The target was a Fur family transcriptional regulator from Pseudaeromonas: MSHSPGCCSHATAKLTPNRQQVLQQLERSPRPLSAYELLDRLKGEGIIWQPPTAYRALDYLVTVGLVHYLQSVQKYVACPRRGCDHYAQLLICVRCSQVQELPLPVPLLTLLQSQTAEQGFALLPQMLELKGVCAQCGAADMTTAP

The starting binder was an antibody Fv, numbered sequentially along each chain: VH: DVQLQESGPSLVKPSQTLSLTCSVTGDVNNSEISSWIRKFPGNRLEYMGYVDTDGDTNYNPSLKSRISITRDTSKNQYYLDLNSVTTEDTATYYCANDDSEYWGQGTLVTVSA VL: DIVLTQSPATLSVTPGNSVSLSCRASQSVSKVLHWYQQKSHESPRLLIKYAKTRVSGIPSRFRGRGRGTRFRLSINSVETEDFGMYFCQQELYEPDTFGGGTKLEIK

Folding the sequences together gives this model.
Amino acid sequence: MSHSPGCCSHATAKLTPNRQQVLQQLERSPRPLSAYELLDRLKGEGIIWQPPTAYRALDYLVTVGLVHYLQSVQKYVACPRRGCDHYAQLLICVRCSQVQELPLPVPLLTLLQSQTAEQGFALLPQMLELKGVCAQCGAADMTTAP
Amino acid sequence: DVQLQESGPSLVKPSQTLSLTCSVTGDVNNSEISSWIRKFPGNRLEYMGYVDTDGDTNYNPSLKSRISITRDTSKNQYYLDLNSVTTEDTATYYCANDDSEYWGQGTLVTVSA
Amino acid sequence: DIVLTQSPATLSVTPGNSVSLSCRASQSVSKVLHWYQQKSHESPRLLIKYAKTRVSGIPSRFRGRGRGTRFRLSINSVETEDFGMYFCQQELYEPDTFGGGTKLEIK
């Protein structure tokens, strides 16, 4: 039984206009953005922020689950499911940087929890970052072969 | 560093409008949201509302019919108007940024006949 | 509105001893809870954000913990400058709400 009334934290979050601006930029981007890339996109729209303004908004959005910080690439991505999952798989293409979110099936999570518990390790909720090559980039490699 | 300072009258009569100004100086981020918070006698804090650089506002529902928060970007000033005050509006009024990391000194406003 | 209940209302301590202050929320606020210190005739000072993160310049003797509905602020080896009021604030649900405060005073 969930202690939260809904599965999406976005519905209960305090989305100030700055936080909405950051979330919209991340949602519009086909790729994860660093804080500086976010600032550059805002600058291109005539909105000049100092870095702390972006980091404060990102900090809130990551805390409430509307944005994921991708540790392996040090960039931010909007949660495609809008904060509904604590455990998921993030497929990161090393060629184009596109990110696909997949749920983490309960059998797989249970196996991970069992294996880590056998070592005395308490597994914390997290997103699993998986680096690879997406189908589009894989197909492009096949079409460019001599 | 950001500096915030409240100014305005220290005494207001019941039924009048309480008007305060928050002046912001220093290393100001133009997109910072400016908030108003008040502290009643007895140490109860109440978040009143905020205004952002686009002029969008969000008010505490308990004050919505009486409160107005506005800004003047050319002066880096933020304004609080609270209409139809009563003695229960006696409090120390603070402005703060949206993280409430920087607060002004506070100004005590007494509502008394 | 989310009610934050702080206890105790007053806490008397001899400098050098350690204390723990409690904040309880009427419903879960996740970790979106902040701690402030306010000394006499001063404005509130943000100490801890998001339950556990010390703001730059805050001494390490201040430690926050908790999630959901129960939060604590610990002060190890209280110093004379630590006396004053301590408030918790939640920022998950609008409107933001504050606890009633704990007064930390010299014993």

The site centered on target residues T12 to R19 and a helical surface from R56 to V64. Acidic antibody residues met its basic side chains: light-chain E91 formed salt bridges with target K14 and R19, light-chain D96 with K14, and heavy-chain E32 and D99 with R56. Heavy-chain Y50 lay against target K14 and T16, and light-chain Y50 against target D59, Y60 and T63. All structures and outcomes here were computed, not measured, with each design judged at its predicted interface.

The first design combined heavy-chain N30D with light-chain E91D and was a poorer predicted binder than the start. Heavy-chain position 30 had no stable contact either way. In CDR-L3, the shortened side chain lost its salt bridges to target K14 and R19, and the antibody shifted. Aspartate preserved the charge but probably lacked the reach.

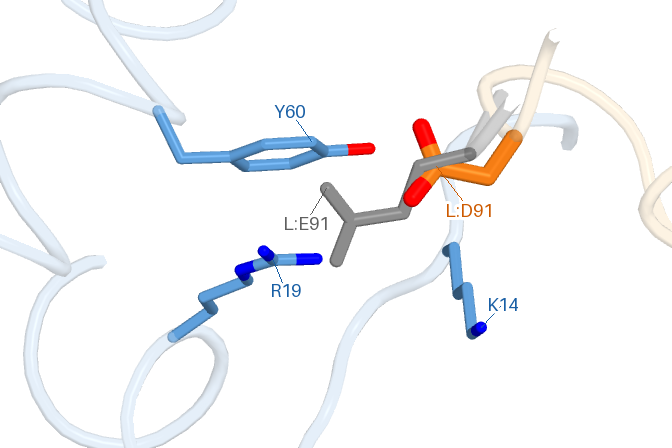
Light-chain E91D near target K14, R19 and Y60, with the old side chain gray, the new one orange and target residues blue. The close-ups each come from a single predicted structure, whose polar contacts are dashed; some don't hold up in repeat predictions, and the text doesn't count them.

Heavy-chain S31I and D56W with light-chain L92D were predicted to be harmless but no improvement, so the start remained the current lead. In a shifted pose, the tryptophan met target T16 and P17, while light-chain D92 gained backbone hydrogen bonds to target T12 and A13 and a salt bridge to R82. Losses elsewhere, including the bridge from heavy-chain D99 to target R56, may have offset these gains.

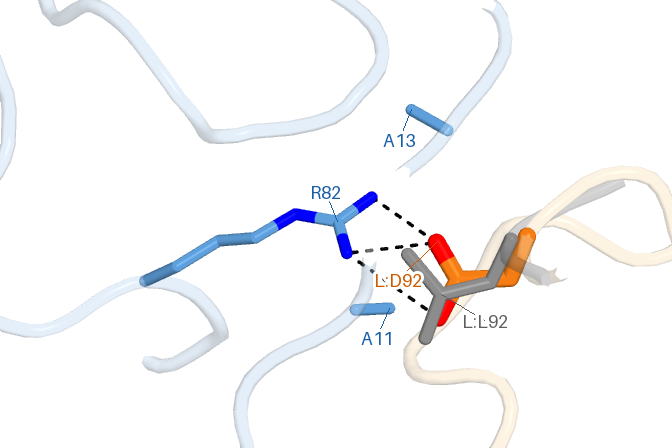
Light-chain L92D near target A11, A13 and R82, with the old binder overlaid on the new pose.

Pairing heavy-chain S31Y with Y50P was computed to be unfavorable. The antibody could not be placed reliably, leaving its new contacts unknown. Proline removed the CDR-H2 ring that had covered target K14 and T16 and may have strained the backbone, but neither edit was tested alone.

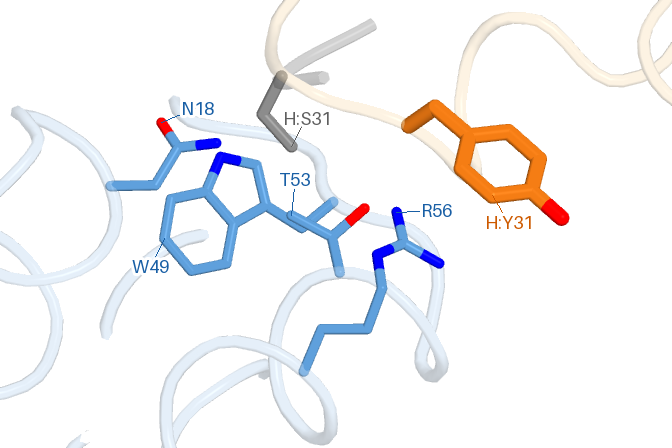
Heavy-chain S31Y overlaid on the earlier pose, near target N18, W49, T53 and R56.

A design carrying heavy-chain D99T with light-chain K49R and E91L was predicted to bind far worse. No dependable pose emerged. The edits removed carboxylates that had paired with target R56, K14 and R19, plausibly spoiling the charge match with this basic surface.

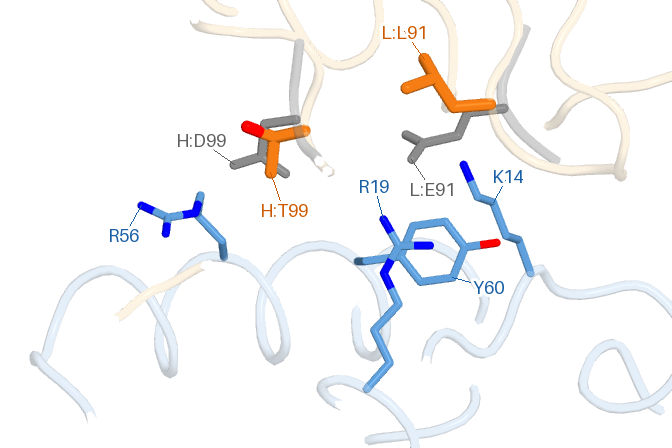
Light-chain E91L and heavy-chain D99T overlaid on the earlier pose, near target K14, R19, R56 and Y60.

Heavy-chain D54N and D56G, both in CDR-H2, were predicted to be helpful, and this design became the current lead. Neither position held a lasting contact before or after, and light-chain K31 loosened from target T63. The loop became less acidic, but the contacts did not explain the gain.

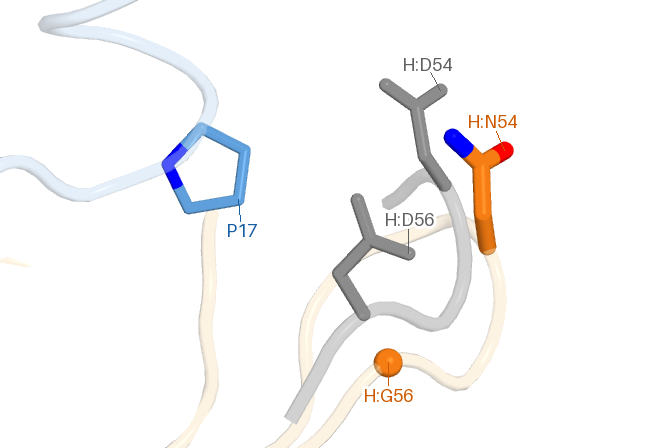
Heavy-chain D54N and D56G, shown with target P17.

For light-chain K31N, Y50N and Y93L, the predicted effect was strongly negative, and the pose was uncertain. In the current lead, light-chain Y50 had rested on target D59, Y60 and T63 and hydrogen-bonded to the Y60 backbone, while light-chain Y93 had covered target T12. Smaller side chains probably could not replace those broad rings.

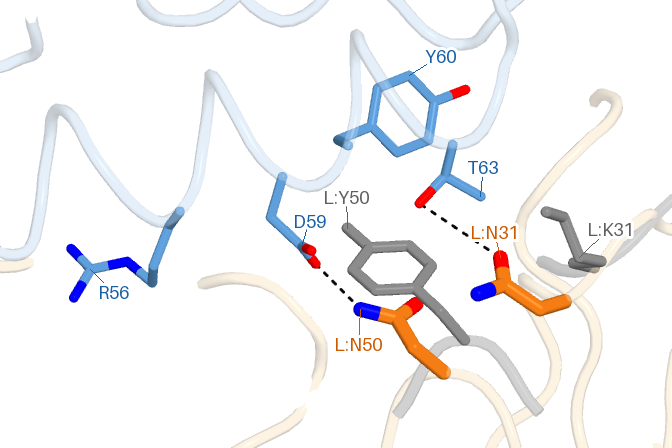
Light-chain Y50N and K31N, shown with target R56, D59, Y60 and T63.

Light-chain S30G and L92G gave a far poorer predicted binder. The serine had only grazed target T63, but the leucine had lain against A13 and shared a backbone hydrogen bond with K14. Light-chain G92 bonded to target Y60 instead. The glycines may have left the loops too flexible, besides removing nonpolar surface.

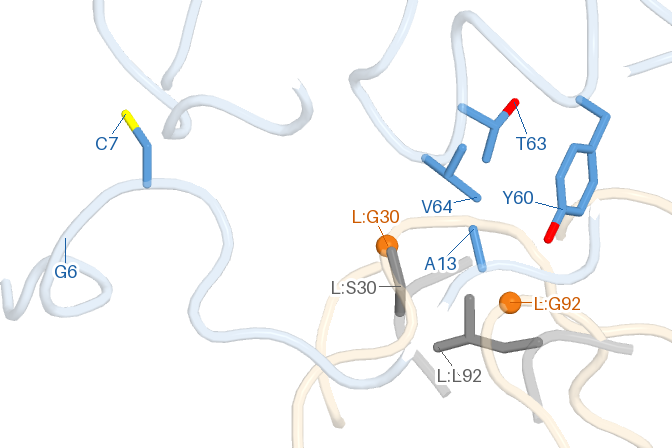
Light-chain L92G and S30G near target A13, Y60, T63 and V64.

Heavy-chain N58T with light-chain E91D and E94D was computed to be highly unfavorable. The heavy-chain position stayed out of stable contact. Light-chain D91 kept its backbone hydrogen bond to target Y60 but lost the bridges to K14 and R19, and light-chain D94 only brushed K14. Again, the shorter acids seemed to fall short of their partners.

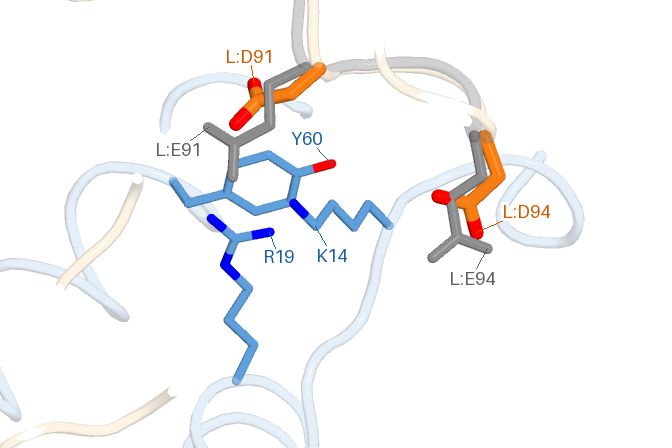
Light-chain E91D and E94D near target K14, R19 and Y60.

With heavy-chain N29D and E32D and light-chain Y93Q, the antibody was predicted to bind better, and all three edits passed into the current lead. Heavy-chain E32 had engaged target T53 and R56; the shorter aspartate instead hydrogen-bonded to T16 and the N18 backbone. Heavy-chain position 29 released target T53, while neighboring heavy-chain N30 settled against target W49 and bonded to the backbone of I48 and Q50. The light-chain glutamine made less contact with target T12 than tyrosine had. A better seating of CDR-H1 plausibly explained the gain, though no edit was isolated.

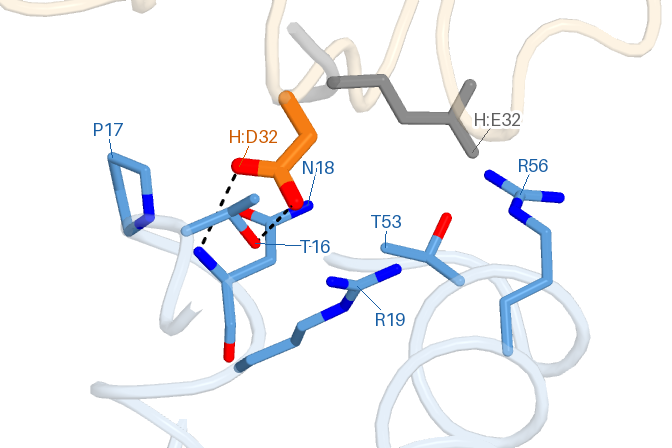
Heavy-chain E32D near target T16, N18, R19, T53 and R56.

Heavy-chain S31Y with light-chain Q93Y and E94L was predicted to be harmful. Heavy-chain position 31 still only skimmed target N18, the restored light-chain tyrosine regained target T12, and leucine touched K14 as glutamate had. The contacts offered no clear cause, although losing a negative charge beside the lysine may have mattered.

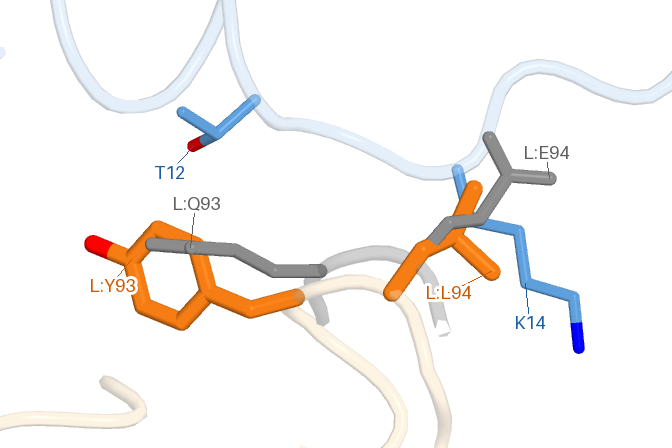
Light-chain E94L and Q93Y near target T12 and K14.

The next design, heavy-chain N30Y with light-chain Y50I and D96Y, was a much poorer predicted binder. As the pose moved, heavy-chain Y30 met target R56, abandoning the asparagine's hydrogen bonds to I48, Q50 and T53. Light-chain I50 touched target T63 and V64 but not D59 or Y60, and light-chain Y96 lay against target K14 without a salt bridge. Bulk apparently substituted poorly for specific polar pairing.

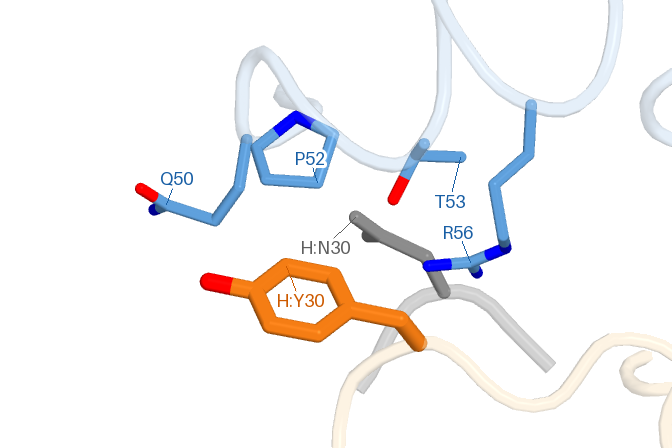
Heavy-chain N30Y near target Q50, P52, T53 and R56, with the old binder overlaid on the new pose.

The predicted effect of heavy-chain N30P with light-chain K31R and D96H was strongly negative. Proline, which cannot donate hydrogen bonds, lost the asparagine's hold on the target's I48 to Q50 loop, and histidine lost the bridge to target K14. The antibody shifted, and the arginine's closer contact with target T63 evidently did not compensate.

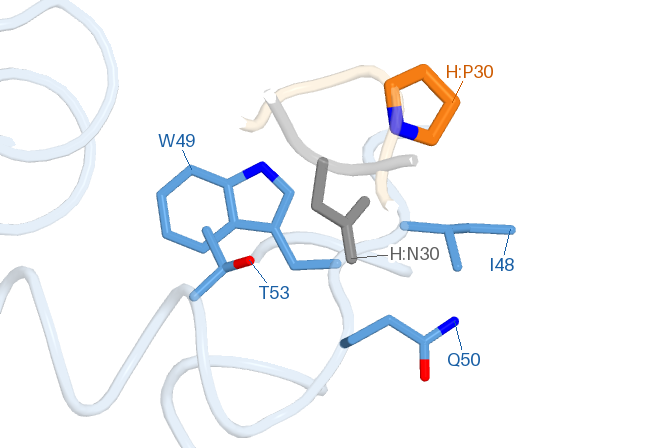
Heavy-chain N30P near target I48, W49, Q50 and T53.

Heavy-chain Y50L and light-chain E91T were together predicted to be very harmful. Leucine scarcely reached target K14, where the ring had rested, and the short, neutral threonine lost the bridges to K14 and R19. Heavy-chain N30 also left its target loop, suggesting that contacts around K14 helped to position the rest of the interface.

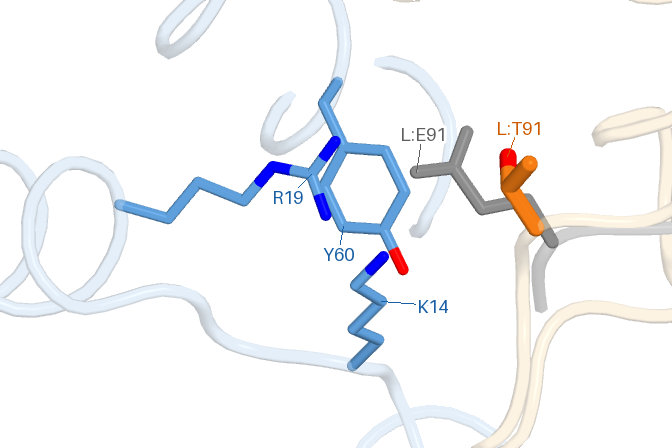
Light-chain E91T near target K14, R19 and Y60.

With light-chain V32L and E94N, the design was predicted to bind far worse. In CDR-L1, valine had sat against target Y60, whereas leucine met V64 in a displaced pose. Light-chain N94 lost target K14, and heavy-chain N30 again lost I48 to Q50. Added bulk, lost charge or both could have been responsible.

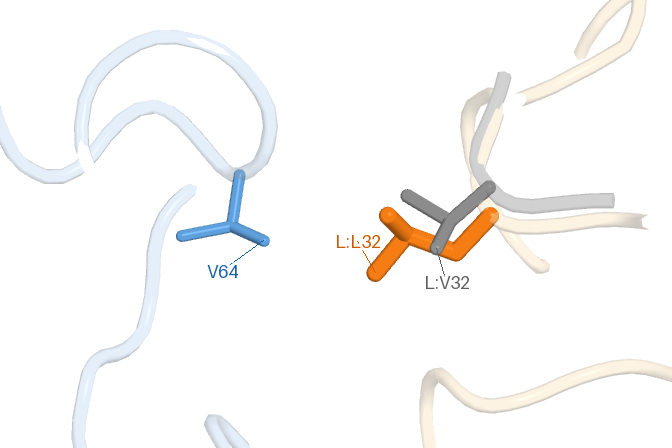
Light-chain V32L near target V64, with the old binder overlaid on the new pose.

Heavy-chain D32N and I33T with light-chain L92F were computed to be unfavorable. The asparagine turned from target T16 and N18 to T53, and the threonine lost isoleucine's contact with T16. Phenylalanine preserved the leucine's contacts and added target A13, though adjacent light-chain E91 fitted less closely against target K14 and Y60. Either loop could have accounted for the decline.

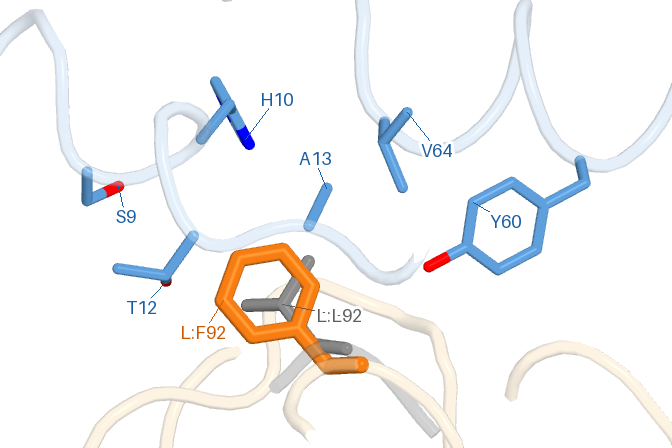
Light-chain L92F near target T12, A13, Y60 and V64.

The best design overall carried heavy-chain N29D, E32D, D54N and D56G with light-chain Y93Q. It was a far better predicted binder than the start, with an interface modelled at moderate confidence.

Its sequence was: VH: DVQLQESGPSLVKPSQTLSLTCSVTGDVDNSDISSWIRKFPGNRLEYMGYVDTNGGTNYNPSLKSRISITRDTSKNQYYLDLNSVTTEDTATYYCANDDSEYWGQGTLVTVSA VL: DIVLTQSPATLSVTPGNSVSLSCRASQSVSKVLHWYQQKSHESPRLLIKYAKTRVSGIPSRFRGRGRGTRFRLSINSVETEDFGMYFCQQELQEPDTFGGGTKLEIK

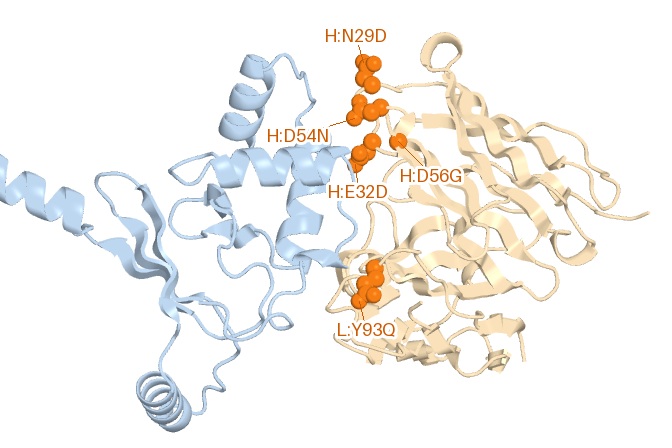
The final complex, with the target pale blue, the binder pale orange and side chains that differ from the start as orange spheres.

The predictions favored an acidic CDR-L3 around target K14 and R19: glutamate at light-chain 91 and 94, aspartate at 96, and leucine at 92 with its backbone bonded to K14. They favored tyrosine at heavy-chain 50 beside target K14, and light-chain Y50 and compact V32 against target Y60. In CDR-H1 they preferred short polar side chains, with heavy-chain N30 holding the target's I48 to Q50 loop and heavy-chain D32 meeting target T16 and N18. Because edits always came in groups, these preferences remained inferences. The changes to avoid, by the same predictions, were shortening or neutralizing the CDR-L3 acids, replacing either Y50 or heavy-chain N30, and putting glycine or proline at positions that held the target.